The target is a four helix bundle protein from Idiomarina: MNYEKLWVWQQSTDLAIEIMELFKRFNHQPFYNQVSRCAISIPSNIAEGVTRDSQKDKRRMLIYAIGSAAELQTQIMLAQKMQWLSEKQAKDLLHRSKRIYVGLNRLKKRME

The starting antibody Fv, with VH and VL each numbered sequentially, is: VH: QVQLVQSGAEVKKPGSSVKVSCKASGYTFINHPINWVRQAPGQGLEYLGIINPKYDYTNYNEKFKGRVTITADKSTSTAYMELSSLRSEDTAVYYCARDVKTVVESDDKSDVWGQGTMVTVSS VL: DVVMTQSPLSLPVTLGQPASISCRSSQSSDDPDYFIDIYWFQQRPGQSPRRLIYQDSNRDSGVPDRFSGSGSGTDFTLKISRVEAEDVGVYYCMQQVQDSKTFGQGTKLEIK

Here is the predicted structure of the unmutated complex.
């Protein structure tokens, strides 16, 4: 199975790793748990979707990944407002999550 | 310290192929994708494609799809660009350049270009 | 296919005066189906290109703050607040739409 060759999977995987690294020593455990789970779910849902046989099932899993990308964007903005991220860090993470979000929507449209 | 060093100039006949190498040093090769760009004499920059060695991911400018192949050898930290079915209009300087980092381990977003490789296509 | 139209193609400027270079994209950055990044490059005579601006407005390390990038929709601008002798060269915009990249034609900046 070749989901590893999809740009959106590669980018969301790298983003999830960076999110987990940035917050691994963070004292606010509820936030860390939520942001880590959300970040991991994006590439997880992409991988699950690509392995499905039907376009309907592939599309459904991409919808879940899109939802997780939007949730992650919100969590990054919260971290920025709480000053847990620098302006530069938040700008970079938001930019990457938005690229993934748009890329997932475009991939989903191909499943229609 | 961070360097991309390209192979030397080449003179090729129409219809043949050329393979240009780009050896990276001074950084972790898989952390940065490599772009390939060309510039015909007196002309502007033209994008050819990218390789992300971490995932063996490639994407090509549609104009060159079918004629261009970009590869990487992780063991030698070297990227390659091969252009087939050469024509006179493929005469250009070919550059490799690092793309924006795709991995967290450092803040290294440094712009790094190879020195360029002149490829001349003539009868 | 995305087309980047750069203007002017030739830009003579008096030392110390501002300069402005425009790029127009055939694809809007406001289109929700596309995520677009704009890059600006400088190529001094006889040298490899050098990136000045990445992802719309971020200056690369070592790039003077007299260089700034801005824009939205289809129209993007590189500004040099005060042109210096070392700014002579050709300037290129580049649009990235997802994983596809397209250069503008270039603008040759010269000192009058």
């Amino acid at each position: 199975m070749n989901y590893e060759k999809l740009w959106v999977w590669q980018q969301s995987t790298d983003l999830a790793i960076e999110i987990m690294e940035l917050f691994k020593r963070f004292n606010h455990q509820p936030f860390y748990n939520q942001v880590s789970r959300c970040a991991i779910s994006i590439p997880s849902n992409i991988a699950e979707g690509v392995t499905r046989d039907s376009q309907k099932d592939k599309r459904r899993m991409l919808i879940y990944a899109i939802g997780s990308a939007a949730e992650l964007q919100t969590q990054i903005m919260l971290a920025q407002k709480m000053q847990w991220l620098s302006e530069k860090q938040a700008k970079d993470l938001l930019h990457r999550s938005k690229r993934i979000y748009v890329g997932l929507n475009r991939l989903k449209k191909r499943m229609e | 310290q961070v360097q991309l060093v390209q192979s030397g100039a080449e003179v090729k006949k129409p219809g043949s192929s050329v393979k240009v190498s780009c050896k990276a040093s001074g950084y972790t090769f898989i952390n940065h994708p490599i772009n390939w760009v060309r510039q015909a004499p007196g002309q502007g920059l033209e994008y050819l494609g990218i390789i992300n060695p971490k995932y063996d991911y490639t994407n090509y400018n549609e104009k060159f799809k079918g004629r261009v192949t970009i590869t990487a050898d992780k063991s030698t930290s070297t990227a390659y660009m091969e252009l087939s079915s050469l024509r006179s209009e493929d005469t250009a300087v070919y550059y490799c350049a690092r793309d924006v980092k795709t991995v967290v381990e450092s803040d290294d977003k440094s712009d790094v270009w190879g020195q360029g490789t002149m490829v001349t296509v003539s009868s | 296919d995305v087309v980047m139209t750069q203007s002017p193609l030739s830009l003579p400027v008096t030392l110390g005066q501002p300069a402005s270079i425009s790029c127009r994209s055939s694809q809007s950055s406001d289109d929700p189906d596309y995520f677009i990044d704009i890059y600006w490059f400088q190529q001094r005579p006889g040298q490899s290109p050098r990136r000045l601006i990445y992802q719309d407005s971020n200056r690369d390390s070592g790039v003077p703050d007299r260089f700034s990038g801005s824009g939205s929709g289809t129209d993007f601008t590189l500004k040099i607040s005060r042109v210096e002798a070392e700014d002579v060269g050709v300037y290129y915009c580049m649009q990235q739409v997802q994983d596809s990249k397209t250069f503008g034609q270039g603008t040759k900046l010269e000192i009058k």

All structures and binding effects described here are predicted by computation, and none has been measured.

VH V104D changes a CDR-H3 valine that grazes target Glu18, and VL F35S changes a CDR-L1 ring lying against target His95, Lys98, Arg99 and Val102. Relative to the starting reference, is this double variant a tighter or a looser binder?

It is predicted to be far looser, with no reliable binding mode. Losing the ring's broad contact is a plausible cause, though the two mutations cannot be separated.

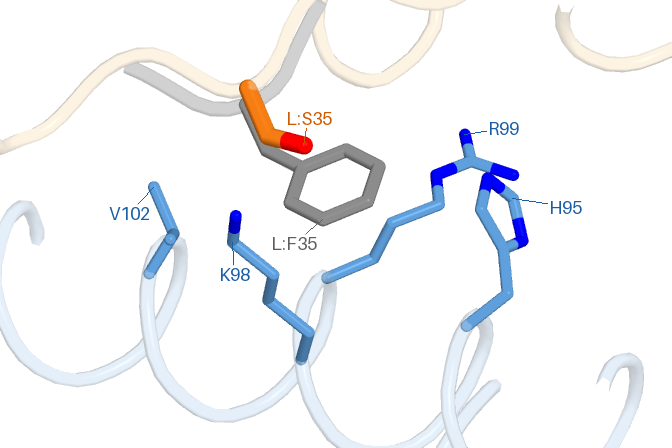
VL F35S is shown with target His95, Lys98, Arg99 and Val102, with the old side chain gray, the new one orange and target residues blue. Only one of the repeated predictions is pictured each time, with dashes for its possible hydrogen bonds; the text follows the consensus of the predictions, so the two can differ.

VH Glu105 in CDR-H3 has no steady target contact. How does E105F affect recognition?

Predicted recognition suffers, so the reference stays. The phenylalanine reaches target Glu21 and Leu22, but these added contacts do not explain the decline.

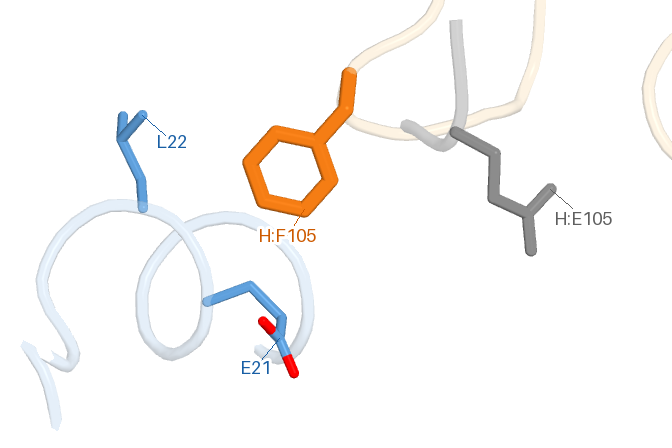
VH E105F is shown with target Glu21 and Leu22, with the old binder laid onto the new pose.

VH Tyr55 in CDR-H2 rests against target Trp9, Gln10 and Asp14 and hydrogen-bonds to Asp14, while VL Gln98 in CDR-L3 has a backbone hydrogen bond with target Arg99. What is the verdict on VH Y55L with VL Q98L?

It is unfavorable: predicted binding is much weaker, and the complex becomes uncertain. Leucine lacks tyrosine's ring and hydroxyl, which may matter, but either mutation could contribute.

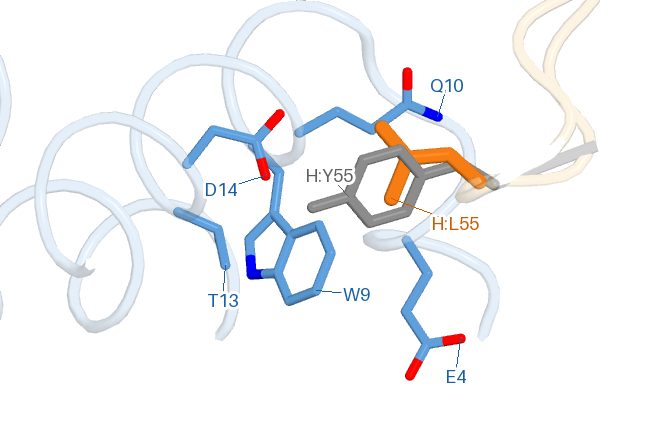
VH Y55L is laid onto the earlier pose, beside target Glu4, Trp9, Gln10, Thr13 and Asp14.

VH Lys54 in CDR-H2 forms a salt bridge with target Asp14. What does K54H do to binding?

It greatly weakens predicted binding and leaves no dependable pose. Histidine is shorter and mostly neutral, so it probably cannot sustain the charge pair.

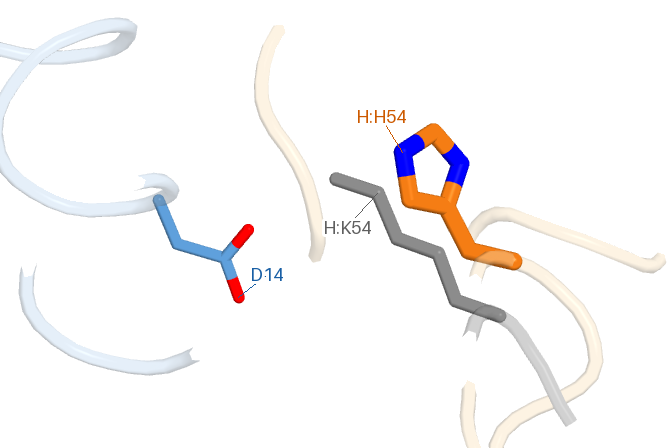
VH K54H is shown with target Asp14.

VH Tyr57 in CDR-H2 contacts target Trp7 and Gln10, and VL Phe35 covers the target patch from His95 to Val102. Does VH Y57L with VL F35L give a tighter or a looser binder?

The modelled binder is much looser and cannot be placed with confidence. Both positions stay hydrophobic, which suggests that aromatic size or shape matters at one or both.

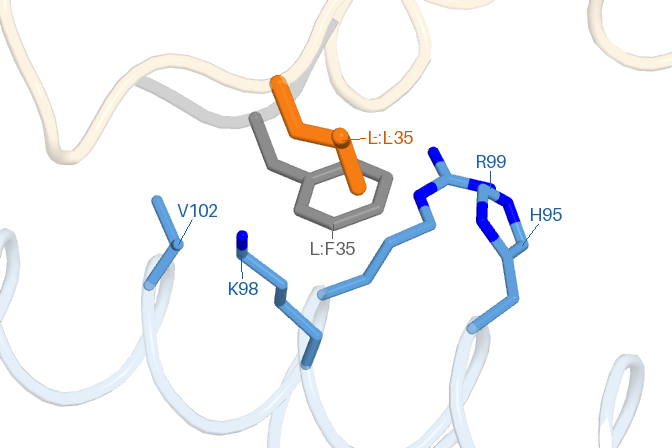
VL F35L is shown with target His95, Lys98, Arg99 and Val102.

How does recognition respond to VH K54Y, which replaces the lysine paired with target Asp14?

Computed recognition suffers badly, and no clear arrangement emerges. Tyrosine can donate a hydrogen bond but has no positive charge, so this result, like that for histidine, points to the salt bridge.

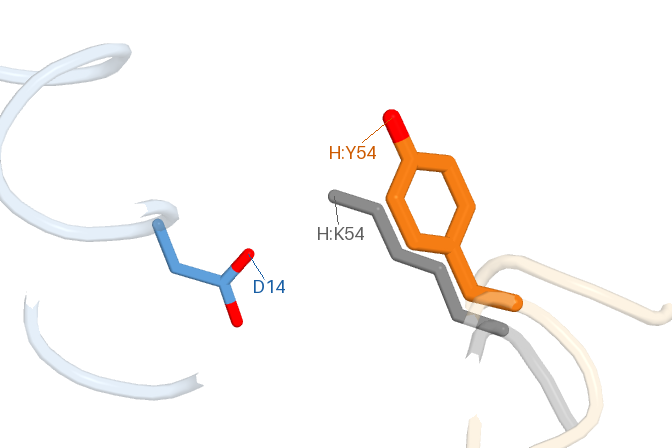
VH K54Y is shown with target Asp14.

VH Y55F removes the hydroxyl from the tyrosine bonded to target Asp14, and VL D37I replaces a CDR-L1 aspartate that touches and hydrogen-bonds to target His95. What is the verdict on the pair?

It is strongly unfavorable, with far weaker binding expected and the interface unresolved. Both side chains lose their ability to hydrogen-bond, and either loss could be responsible.

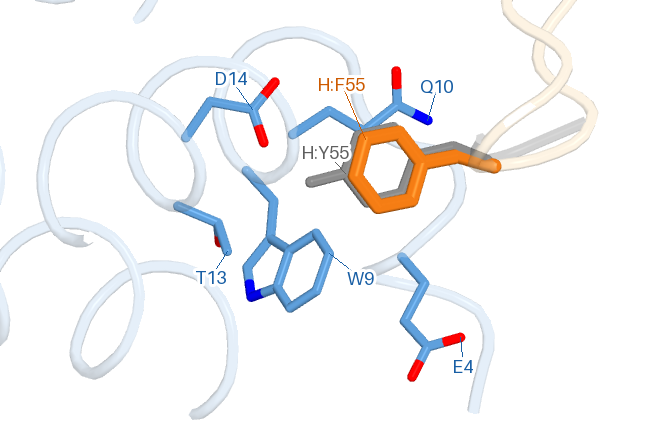
VH Y55F is laid onto the earlier pose, beside target Glu4, Trp9, Gln10, Thr13 and Asp14.

What does VH Y55N alone do to binding, given that the tyrosine contacts target Trp9, Gln10 and Asp14?

It sharply weakens predicted binding and yields no trustworthy pose, so the starting design remains the reference. Asparagine is polar, but probably too small to replace the ring's reach and surface.

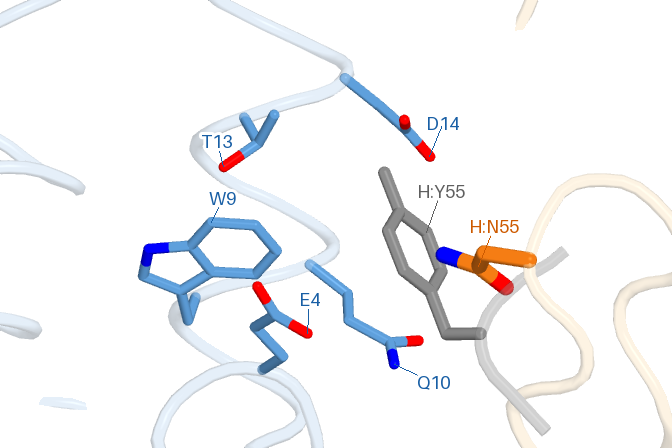
VH Y55N is shown with target Glu4, Trp9, Gln10, Thr13 and Asp14.

VH Thr102 in CDR-H3 only brushes target Arg96. Is the T102E variant tighter or looser?

It is predicted to be tighter and becomes the reference. The glutamate forms a salt bridge with target Arg99, while VL Asp33 loses a backbone hydrogen bond with target Arg106. A longer, acidic side chain appears to suit this basic stretch of helix.

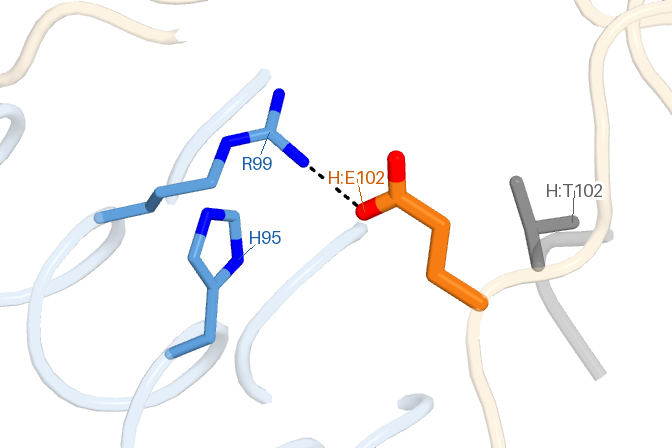
VH T102E is shown with target His95 and Arg99, with the old binder laid onto the new pose.

VL Phe35 lies across target His95, Lys98, Arg99 and Val102. What effect does F35E have on recognition?

Predicted recognition suffers greatly, and the binder has no well-defined placement. Although the patch is basic, a negative charge apparently cannot substitute for the ring's packing.

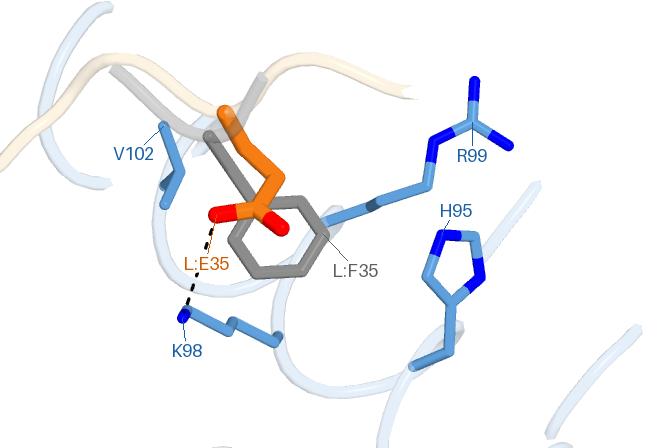
VL F35E is shown with target His95, Lys98, Arg99 and Val102.

In the reference, VL Gln98 touches target Trp7 and has a backbone hydrogen bond with target Arg99. What is the verdict on Q98E?

It is favorable: predicted binding is stronger, and the mutation joins VH T102E in the reference. Glutamate keeps both contacts and adds a salt bridge with target Arg106, the likely source of the gain. Elsewhere, VH Asp56 gains a backbone hydrogen bond with target Lys5, and VH Tyr57 loses contact with target Trp7.

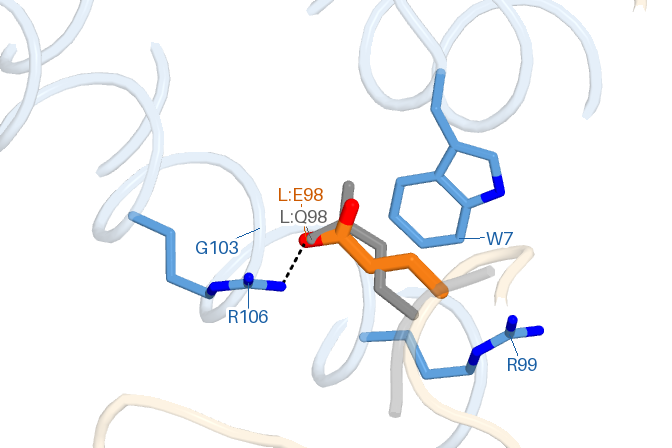
VL Q98E is shown with target Trp7, Arg99, Gly103 and Arg106.

In CDR-H3, VH Val103 sits against target Glu18, which VH Glu105 now just grazes. What do V103S and E105F together do to binding?

They strengthen predicted binding, and both enter the reference. Ser103 hydrogen-bonds to target Glu18, and Phe105 covers target Glu18, Glu21 and Leu22. VH Glu102 trades a backbone hydrogen bond with target Arg96 for a hydrogen bond to target His95, and VH Val104 gains a backbone bond with target Asp92. VH Lys109 loses both its salt bridge with Asp92 and its like-charge encounter with target Lys88.

Since E105F alone hurts the starting design, the serine or the previously retained mutations may help the loop accommodate the ring. No variant isolates the serine's contribution.

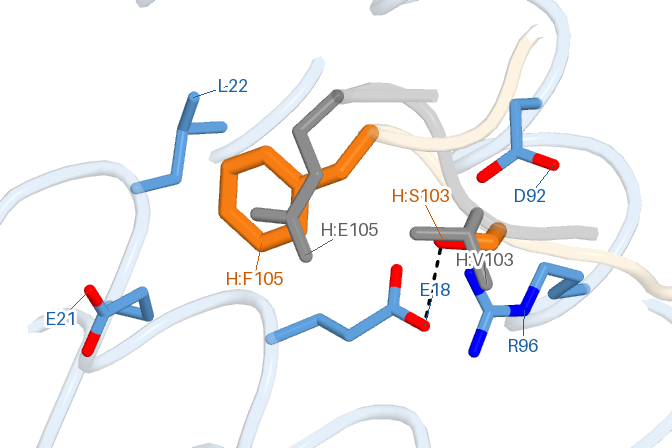
VH V103S and E105F are shown with target Glu18, Glu21, Leu22, Asp92 and Arg96.

VH Y55H changes the tyrosine against target Trp9, Gln10 and Asp14, and VL P32V changes a CDR-L1 proline that scarcely reaches target Val102. Is this variant tighter or looser than the reference?

It is modelled as looser and is not kept. Histidine preserves the Gln10 contact and the Asp14 hydrogen bond but loses Trp9, and the bond between VH Asp56 and target Lys5 disappears. The valine is as peripheral as the proline, so the smaller ring is the likelier cause, though it is not tested alone.

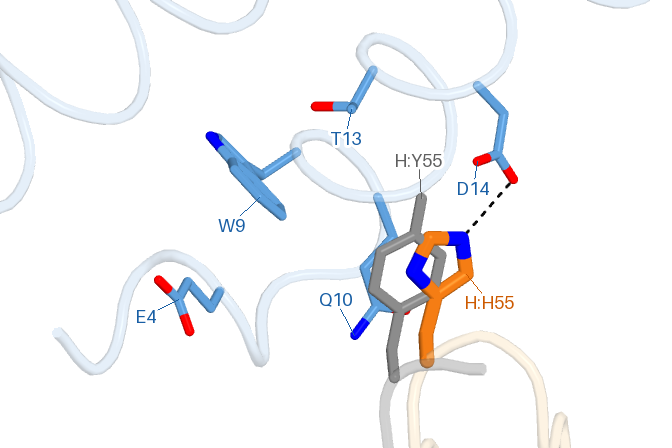
VH Y55H is shown with target Glu4, Trp9, Gln10, Thr13 and Asp14.

VH Glu102 engages target His95, Arg96 and Arg99, while VL Phe35 spans target His95, Lys98, Arg99 and Val102. How does VH E102W with VL F35Q affect recognition?

Recognition is expected to suffer, so the reference stands. Tryptophan leans on His95 and Arg96 without the Arg99 salt bridge, and glutamine keeps only Lys98. Contacts elsewhere are both gained and lost, and the gains, including a hydrogen bond from VL Gln55 to target His95, seem insufficient to compensate.

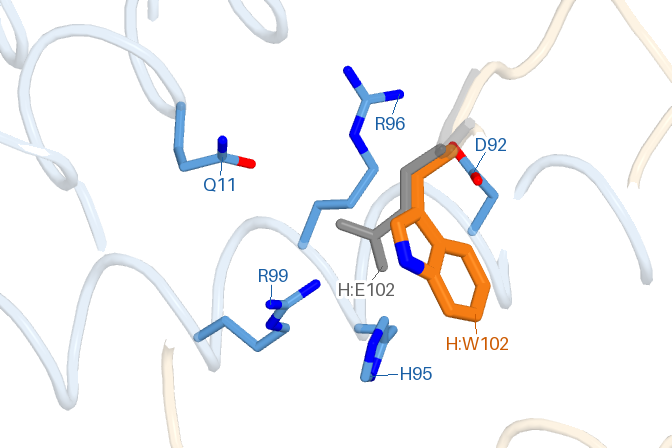
VH E102W is shown with target Gln11, Asp92, His95, Arg96 and Arg99.

VL Asp30 in CDR-L1 makes no lasting contact with the target. What is the verdict on D30L?

It is indifferent: predicted binding shows no real change, and the reference is retained. Leucine also stays clear of the target, which probably explains the tolerance, although VH Glu102 loses its hydrogen bond to target His95.

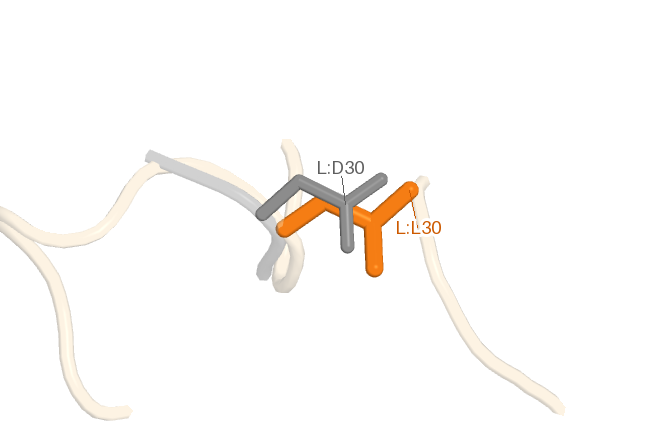
VL D30L is shown with no target residue close enough to draw.

VH Ser103 hydrogen-bonds to target Glu18. What does S103E do to binding?

It weakens predicted binding and is not carried forward. Glutamate only skims target Glu18, Asp92 and Arg96, and VH Val104 loses its backbone bond with Asp92. VL Asp99 gains a hydrogen bond to target Trp7, but like charges approach each other: VH Glu102 nears target Asp92, and VH Lys109 nears target Lys88. An extra acid beside two target carboxylates probably unsettles the loop.

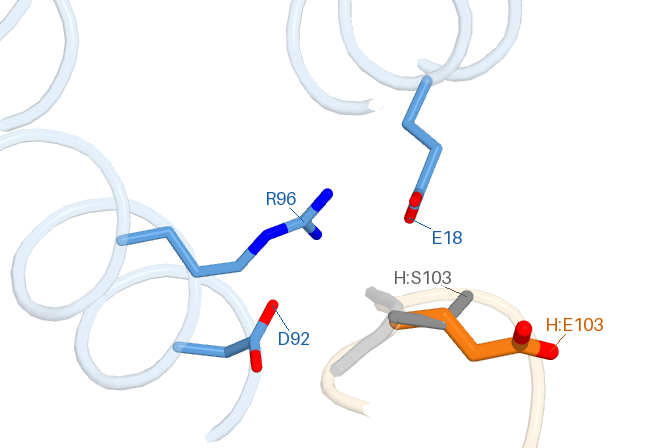
VH S103E is shown with target Glu18, Asp92 and Arg96.

The best design overall carries VH T102E, V103S and E105F with VL Q98E. It has a confidently modelled interface and is predicted to bind far better than the start: VH: QVQLVQSGAEVKKPGSSVKVSCKASGYTFINHPINWVRQAPGQGLEYLGIINPKYDYTNYNEKFKGRVTITADKSTSTAYMELSSLRSEDTAVYYCARDVKESVFSDDKSDVWGQGTMVTVSS VL: DVVMTQSPLSLPVTLGQPASISCRSSQSSDDPDYFIDIYWFQQRPGQSPRRLIYQDSNRDSGVPDRFSGSGSGTDFTLKISRVEAEDVGVYYCMQQVEDSKTFGQGTKLEIK

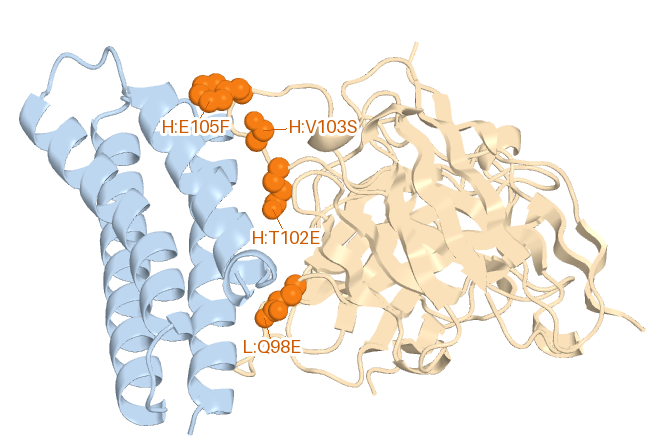
The whole final complex is shown with the target pale blue, the binder pale orange and the side chains that differ from the start as orange spheres.

Against this target, the predictions favor a positive lysine at VH 54 and a tyrosine at VH 55 around target Asp14, along with a phenylalanine at VL 35 across the target's His95 to Val102 patch. They also favor glutamates at VH 102 and VL 98, paired with target Arg99 and Arg106. Near target Glu18, Glu21 and Leu22, they prefer a small hydrogen-bond donor at VH 103 together with an aromatic ring at VH 105. VH Tyr57 and VL Asp37 look worth keeping, although each is changed only alongside another mutation.

The predictions argue against removing the charge at VH 54, replacing the rings at VH 55 or VL 35 with smaller side chains, or putting an acid at VH 103. Added negative charge appears to help where it reaches a target arginine without giving up existing packing.